The target is a C39 family peptidase from Lactobacillus delbrueckii, represented here by what may be a single domain of the protein.

Target sequence: MRLNAAPIGQRPLVTGSEIVAARMMINYAGKKVNKCQAAAATPRSSNPNLGFIGNPYSWSGTWIAPSGMARLVQKYLGRYKIMTGASLSALKKQVFSGHPVVTWVSWVDNFPNHALLLTGYNKSRIYYNDPWTGKKSSMTSSTFWNHYAHLTWLGGNHRALSY

The starting binder is a miniprotein of 89 residues: MEKYVDLLKKKAYEIVDEVLKENASELTPEDIKALKEKATKRIDYVREYVKRNKKKIKDPEFLEMAKVKIKAHARAMMNWQVEEVKAAQ

Predicted starting complex, target first:
């Protein structure tokens, strides 16, 4: 099963994969926002639970956690669902309900941390939009789980956000 | 490849020490030790980063970007971890 969320590349937001993944999710949910609007509306903070650390247009930008990213989702959709701790089954169930999921991952596209928009699955694969490539893609469920479950060097793992 | 790992880890450790110094008056010696040990383990990701980018890391322009990125990440990590320790006090 696959949700038809339109993919878009994250440039010029060189470190803004979470912002653009959330932007794709917001647009899928029916609200119009572009990359620049999403970046401007995303809070900035030294605390990633409150906002994006640094400048997402610069390689000195770092990341934003689900609770920080949820503030953008709240602004445009009036609701959000923090899914940190979600099992693969829970992520699939959320997608089955018609809601894509922003997921935080390690080592996809050789980035230590990155974000993907989970859009679908079958018996063996996870389908997603990758903000870095601007394309729809897939990987095996076990490969996805390894990237999602092992982002421990940022002080946690299993990070996800939907609505 | 080891020289790039050593260089980039050194840049990260310099930031760790800088942040701990900036906050020393608000942290116990035990907190400082624990924060430094945790940071050392987390900075190990630099070895994998160099491995995955072994061709690109030789390009001076890419290496300068990597230094900027790793230093920014070390500062963000440390600032957040220090604030969590302070909040738990």
């Amino acid at each position: 099963m696959r949700l038809n969320a339109a993919p878009i590349g994250q440039r010029p937001l060189v470190t803004g994969s979470e912002i653009v993944a959330a932007r794709m999710m917001i647009n899928y949910a029916g609200k119009k926002v572009n990359k620049c609007q999403a970046a401007a509306a995303t809070p900035r903070s030294s605390n990633p639970n409150l906002g994006f650390i640094g400048n997402p247009y610069s390689w000195s930008g770092t990341w934003i956690a689900p609770s920080g990213m949820a503030r953008l989702v709240q602004k445009y959709l009036g609701r959000y669902k923090i899914m940190t701790g979600a099992s693969l089954s829970a992520l699939k169930k959320q997608v089955f309900s018609g809601h894509p999921v922003v997921t935080w991952v390690s080592w996809v596209d050789n980035f230590p941390n990155h974000a993907l928009l989970l859009t679908g699955y079958n018996k063996s694969r996870i389908y997603y939009n990758d903000p870095w490539t601007g394309k729809k893609s897939s990987m095996t469920s076990s490969t996805f789980w390894n990237h999602y479950a092992h982002l421990t060097w940022l002080g946690g793992n299993h990070r996800a956000l939907s609505y | 490849m080891e020289k790039y790992v050593d260089l980039l880890k050194k840049k990260a450790y310099e930031i760790v020490d800088e942040v701990l110094k900036e906050n020393a008056s608000e942290l116990t010696p035990e907190d400082i030790k624990a924060l430094k040990e945790k940071a050392t383990k987390r900075i190990d990701y630099v070895r994998e980063y160099v491995k995955r980018n072994k061709k690109k890391i030789k390009d001076p322009e890419f290496l300068e970007m990597a230094k900027v990125k790793i230093k920014a990440h070390a500062r963000a990590m440390m600032n957040w971890q220090v604030e969590e320790v302070k909040a738990a006090q």

The site is formed by target loops rich in aromatic side chains. The binder's second helix lies against the target's Trp107, Asn110, Pro112 and Trp153. Its third helix also meets Trp153, along with Pro48, Ile53, Trp59, Ser60, Thr62 and Trp63. All structures and effects on binding described here come from calculation rather than experiment. Each design makes one edit to the baseline, the best binder up to that point.

## Design 1: Val68→Leu

With Val68→Leu in the third helix, predicted affinity falls. Valine packs against the target's Trp59 and Ser60, whereas leucine keeps no stable contact, although the binder's Trp80 gains one with the target's Leu154. Leucine branches farther from the backbone, which may put its bulk in the wrong place.

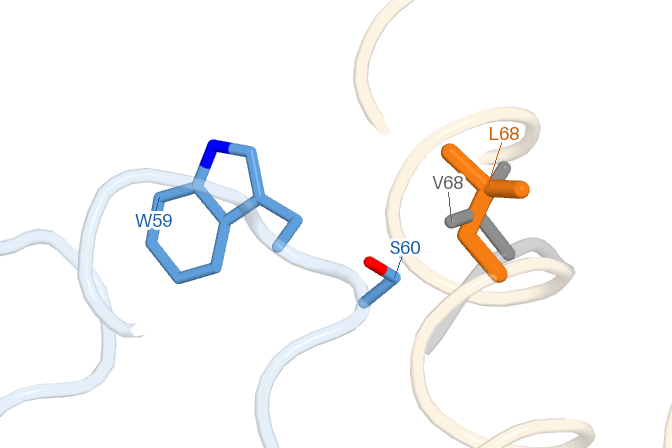
Val68→Leu beside the target's Trp59 and Ser60, with the old side chain in gray, the new one in orange and target residues in blue. Throughout, dashed lines are the polar contacts of just the one model drawn; some don't hold up in repeat predictions, and the text doesn't count them.

## Design 2: Val68→Gly

Val68→Gly causes a large decrease in predicted affinity. Without a side chain, the position loses Trp59 and Ser60. The binder's Ala72 and Ala76 also part from the target's Ser60 and Thr62, respectively, while its Arg52 gains a backbone hydrogen bond with the target's Asn110. Glycine probably both leaves a gap and loosens the helix.

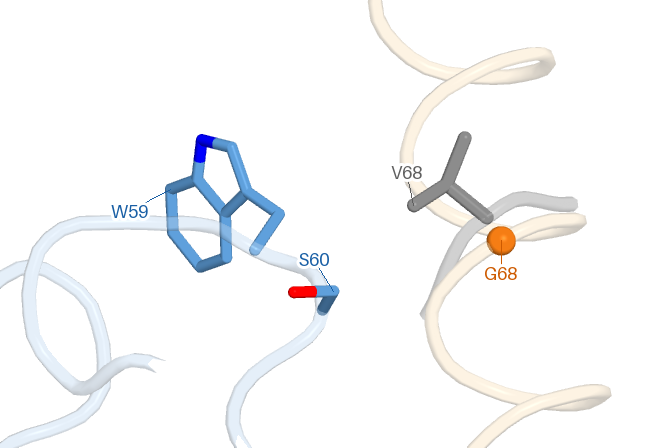
Val68→Gly with the target's Trp59 and Ser60.

## Design 3: Arg42→Glu

Predicted affinity falls sharply with Arg42→Glu in the second helix. Arginine rests against the target's Trp153, but the variant has no reliably modelled binding arrangement. A long, positively charged side chain suits the face of an aromatic ring, and the shorter, negative glutamate is presumably a poor substitute.

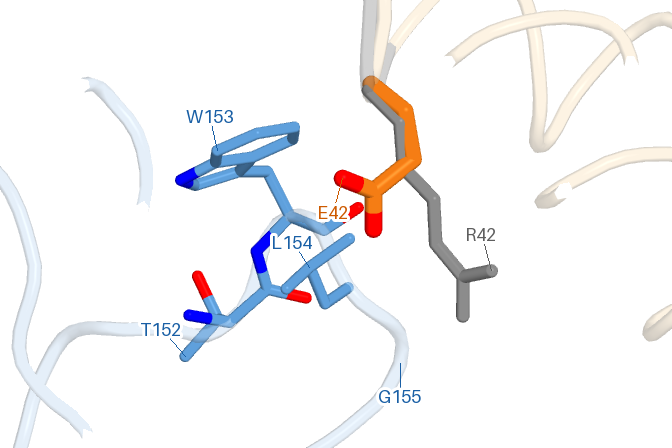
Arg42→Glu, overlaid on the baseline's pose, near the target's Thr152, Trp153, Leu154 and Gly155.

## Design 4: Ala76→Ile

After Ala76→Ile in the third helix, predicted affinity decreases greatly. Alanine's methyl group sits against the target's Ile53 and Thr62. With isoleucine the binder cannot be placed with confidence, which suggests that this space is too tight for a bulky group.

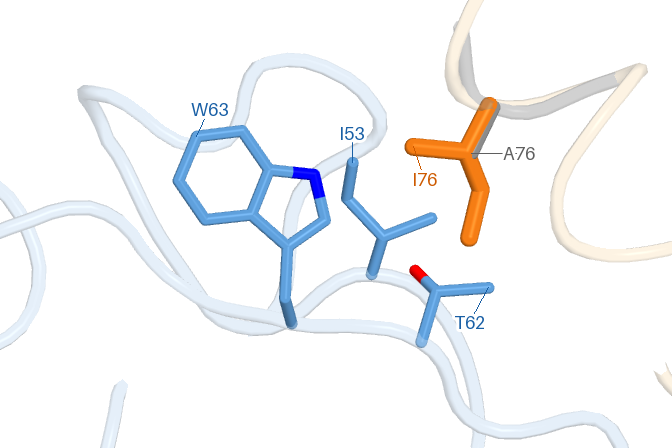
Ala76→Ile, superimposed on the baseline's pose, with the target's Ile53, Thr62 and Trp63.

## Design 5: Met65→Phe

The third-helix edit Met65→Phe brings a steep fall in predicted affinity. Phenylalanine touches the target's Trp59 as methionine does, but the binder's Val68 loses the target's Ser60. A rigid ring may be unable to settle against the tryptophan without displacing the neighboring turn of helix.

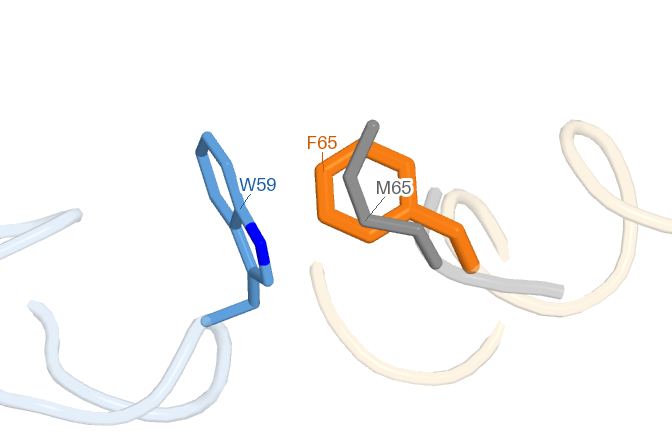
Met65→Phe next to the target's Trp59.

## Design 6: Asn53→Ser

When Asn53→Ser is made in the second helix, predicted affinity falls far below the baseline. Asparagine only grazes the target's Asn110, and the shorter serine makes no lasting contact. The reach of the polar group may matter, though so small a contact change hardly explains the size of the loss.

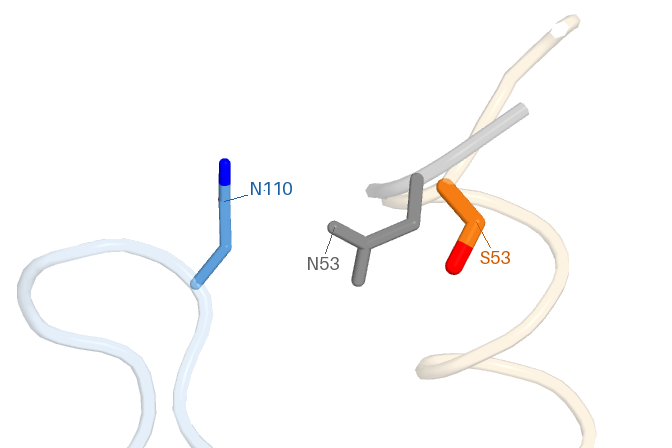
Asn53→Ser near the target's Asn110.

## Design 7: Val68→Ile

With Val68→Ile, predicted affinity rises. Isoleucine retains the contacts with the target's Trp59 and Ser60, and the binder's Met77 now meets the target's Leu154. Like valine, and unlike leucine or glycine, isoleucine branches at its first side-chain carbon. That shape seems to suit the site, and the extra carbon may fill it better. This design becomes the baseline.

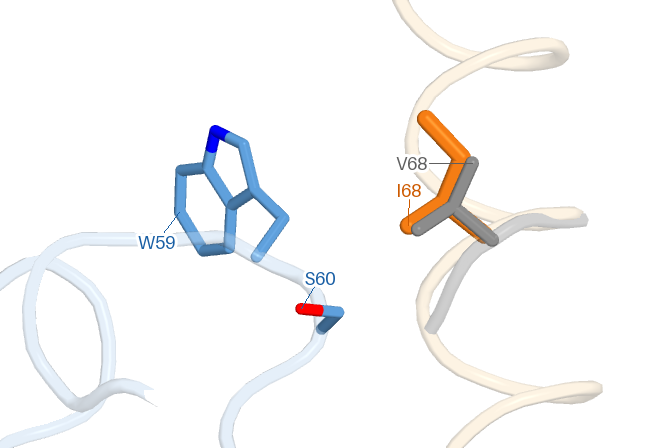
Val68→Ile against the target's Trp59 and Ser60.

## Design 8: Tyr45→Leu

Tyr45→Leu, in the second helix, produces a large decrease in predicted affinity. Tyrosine spans the target's Trp107, Pro112 and Trp153, while leucine reaches only the two tryptophans. New contacts from the binder's Val46 and Ile70 to Trp153 do not compensate. A broad, flat ring appears better able to bridge all three residues.

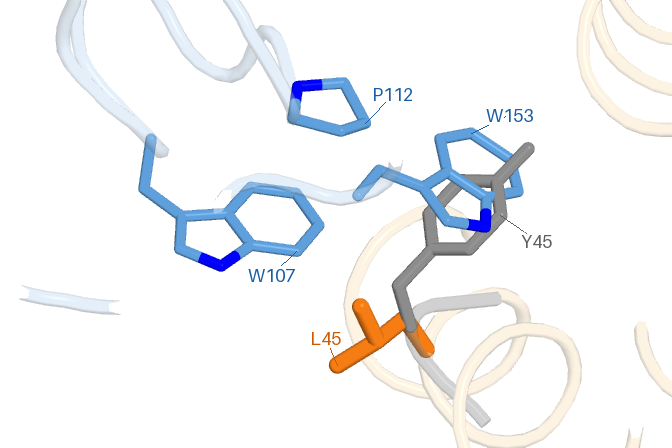
Tyr45→Leu among the target's Trp107, Pro112 and Trp153.

## Design 9: Met65→Gln

Predicted affinity decreases sharply with Met65→Gln. In place of methionine's packing on the target's Trp59, there is no dependable model of the complex. Glutamine is similar in length but polar, and phenylalanine is nonpolar but rigid, so the position seems to need both flexibility and a nonpolar surface.

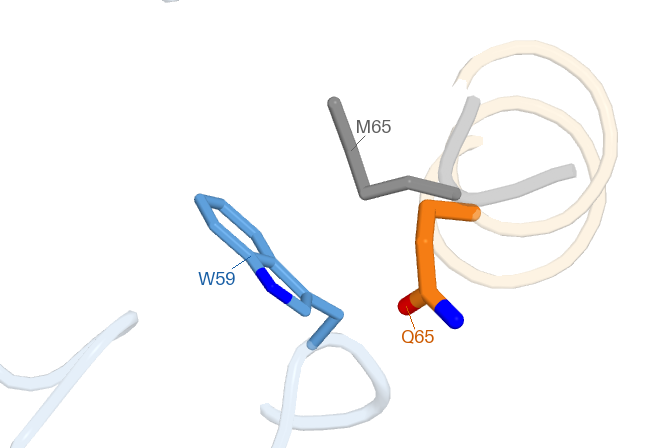
Met65→Gln beside the target's Trp59.

## Design 10: Ala76→Leu

For Ala76→Leu, the fall in predicted affinity is large. Alanine fits against the target's Ile53 and Thr62, whereas leucine, like isoleucine, leaves the binder's placement uncertain. Moving the branch point does not help, so size is the likelier obstacle.

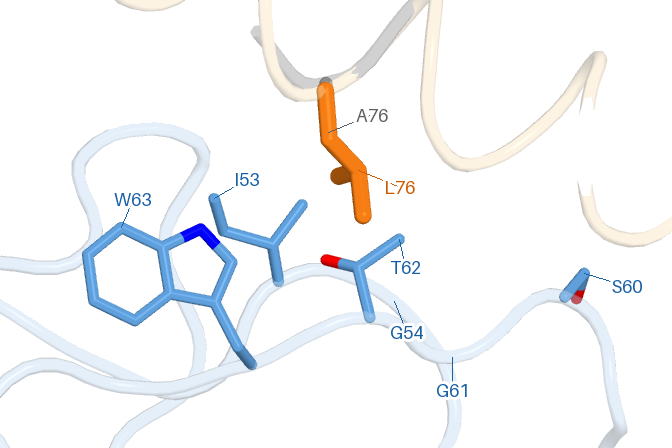
Ala76→Leu, overlaid on the baseline's pose, with the target's Ile53, Thr62, Trp63 and nearby residues.

## Design 11: Asn53→Leu

Asn53→Leu makes predicted affinity fall steeply. Asparagine lies at the edge of the target's Asn110, and the leucine variant yields no trustworthy pose. Leucine has roughly asparagine's shape but cannot form side-chain hydrogen bonds. Together with the serine result, this suggests a need for both polarity and reach.

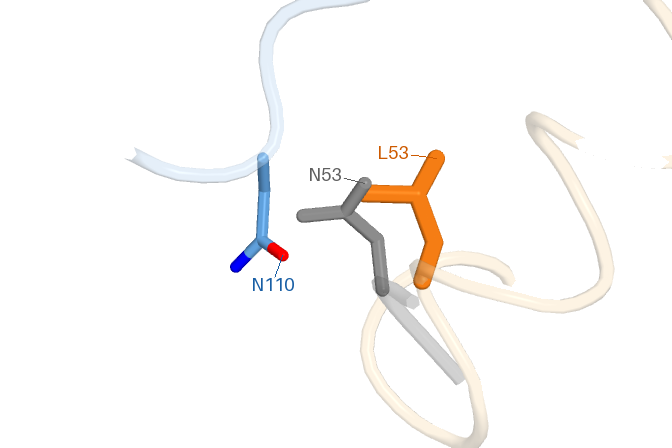
Asn53→Leu close to the target's Asn110.

## Design 12: Glu48→His

With Glu48→His in the second helix, predicted affinity decreases greatly. Glutamate lies along the target's Trp107, but no clear binding arrangement emerges with histidine. The edit removes both a flexible chain and a negative charge that could pair with the binder's own Arg52, and the contacts do not reveal which matters.

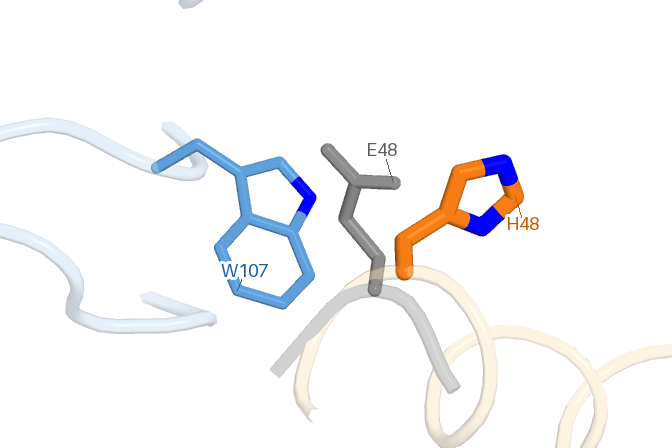
Glu48→His with the target's Trp107.

## Design 13: Lys67→Ala

Predicted affinity increases with Lys67→Ala in the third helix. Neither residue makes a persistent contact with the target, and the binder's Met77 loses the target's Leu154, so the contacts do not explain the gain. Alanine favors helices and may steady this one. The edit joins Ile68 in the baseline.

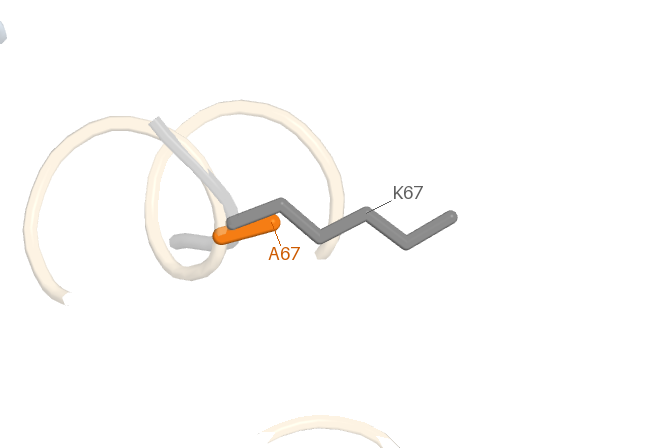
Lys67→Ala, with no target residue near enough to be drawn.

## Design 14: Ala72→Arg

Ala72→Arg, also in the third helix, leads to a sharp fall in predicted affinity. Alanine sits against the target's Ser60, and with arginine the complex can no longer be modelled confidently. The helix probably passes too close to this loop to admit a much larger side chain.

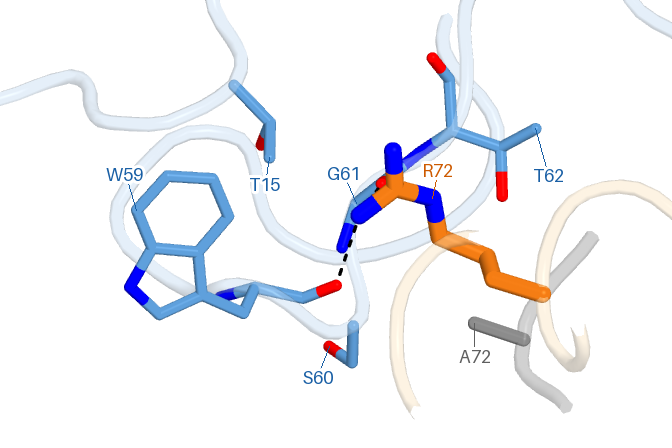
Ala72→Arg near the target's Thr15, Trp59, Ser60, Gly61 and Thr62.

## Design 15: Lys69→Arg

Following Lys69→Arg in the third helix, predicted affinity rises. Lysine contacts only the target's Trp59, whereas arginine also reaches Phe111. The positive charge is preserved, and the broad, flat guanidinium group is plausibly a better partner for two aromatic rings. Arg69 is carried forward with Ala67 and Ile68.

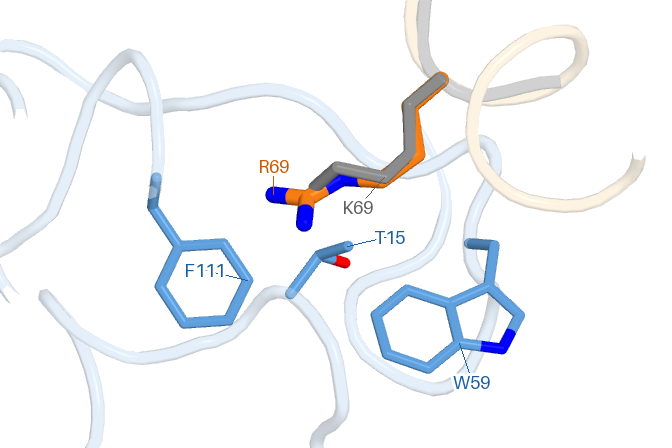
Lys69→Arg with the target's Thr15, Trp59 and Phe111.

## Design 16: Tyr49→Ser

The second-helix edit Tyr49→Ser gives a large decrease in predicted affinity. Tyrosine packs against the target's Trp107 and Pro112; serine touches and hydrogen-bonds to Trp107 but loses Pro112, and the binder shifts. Its Tyr45 trades Trp107 and Pro112 for the target's Thr152, its Glu48 leaves Trp107, and its Arg52 gains packing and a hydrogen bond with the target's His150. The ring at position 49 thus appears to hold the helix in place.

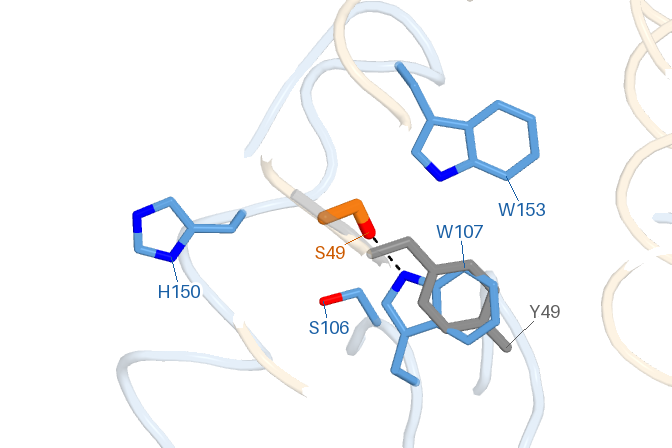
Tyr49→Ser, with the old binder overlaid on the new pose, near the target's Ser106, Trp107, His150 and Trp153.

## Design 17: Ala72→Val

With Ala72→Val, predicted affinity falls. Valine still touches the target's Ser60, and the binder's Arg69 gains hydrogen bonds to the target backbone at Trp59 and Gly61. However, the binder's Ile68 loses Trp59 and Ser60, and its Asn53 loses a hydrogen bond that the baseline makes to the backbone of the target's Asn110. Crowding is again the likely cause, though milder than with arginine.

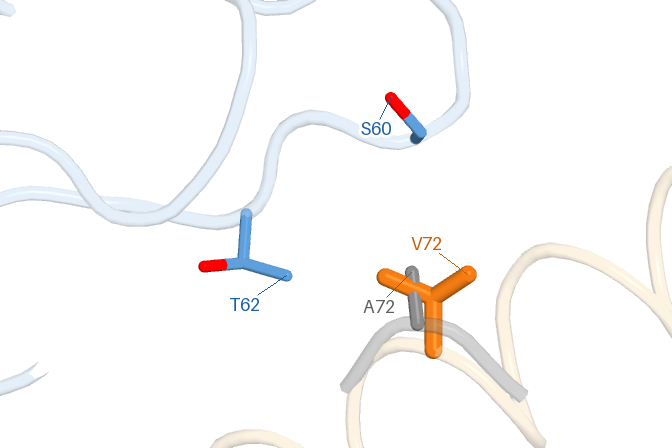
Ala72→Val beside the target's Ser60 and Thr62.

## Design 18: Ala76→Thr

Predicted affinity decreases steeply with Ala76→Thr. Threonine keeps alanine's contact with the target's Ile53 but loses Thr62, and the binder's Arg52 and Asn53 both lose their backbone-mediated hydrogen bonds with the target's Asn110. As with isoleucine and leucine, added bulk seems to disturb the fit, here affecting the other helix too.

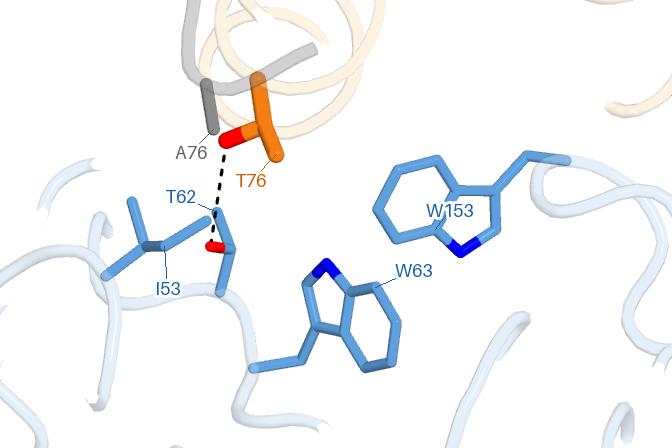
Ala76→Thr among the target's Ile53, Thr62, Trp63 and Trp153.

## What the target asks of a binder

The best binder is design 15, which combines Lys67→Ala, Val68→Ile and Lys69→Arg. Its predicted affinity is far higher than that of the starting binder, and its interface is modelled with confidence.

Final sequence: MEKYVDLLKKKAYEIVDEVLKENASELTPEDIKALKEKATKRIDYVREYVKRNKKKIKDPEFLEMAAIRIKAHARAMMNWQVEEVKAAQ

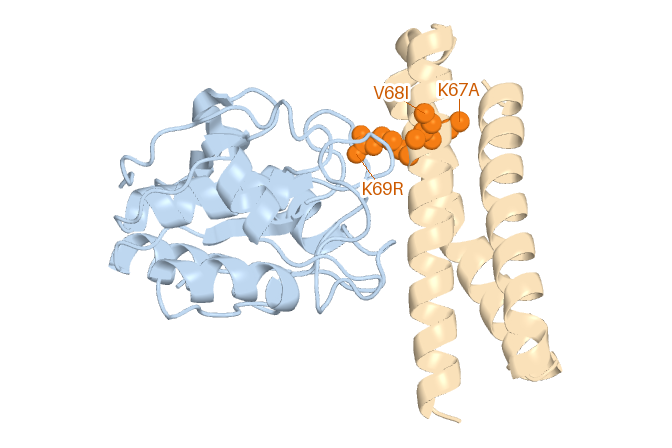
The final complex, with the target in pale blue, the binder in pale orange and the side chains that differ from the start as orange spheres.

On the binder's second helix, the predictions favor aromatic rings at Tyr45 and Tyr49, which cover the target's Trp107 and Pro112, with Tyr45 also reaching Trp153. Around them, they favor keeping Arg42 against the target's Trp153, Glu48 against Trp107, and Asn53 within hydrogen-bonding reach of the Asn110 backbone.

On the third helix, the target's Trp59 is best served by the flexible, nonpolar Met65, the β-branched Ile68, and Arg69, which extends to the target's Phe111. Alanine is favored at binder positions 72 and 76, where space appears scarce, and over lysine at 67, outside the interface. The binder's Arg52, His73 and Trp80 also contact the target, but their preferences remain untested.

The predictions argue against enlarging Ala72 or Ala76, giving up either tyrosine ring, reversing the charge at position 42, or putting a rigid or polar side chain at 65. They also give little reason to pursue a new contact or hydrogen bond at the cost of the packing already in place.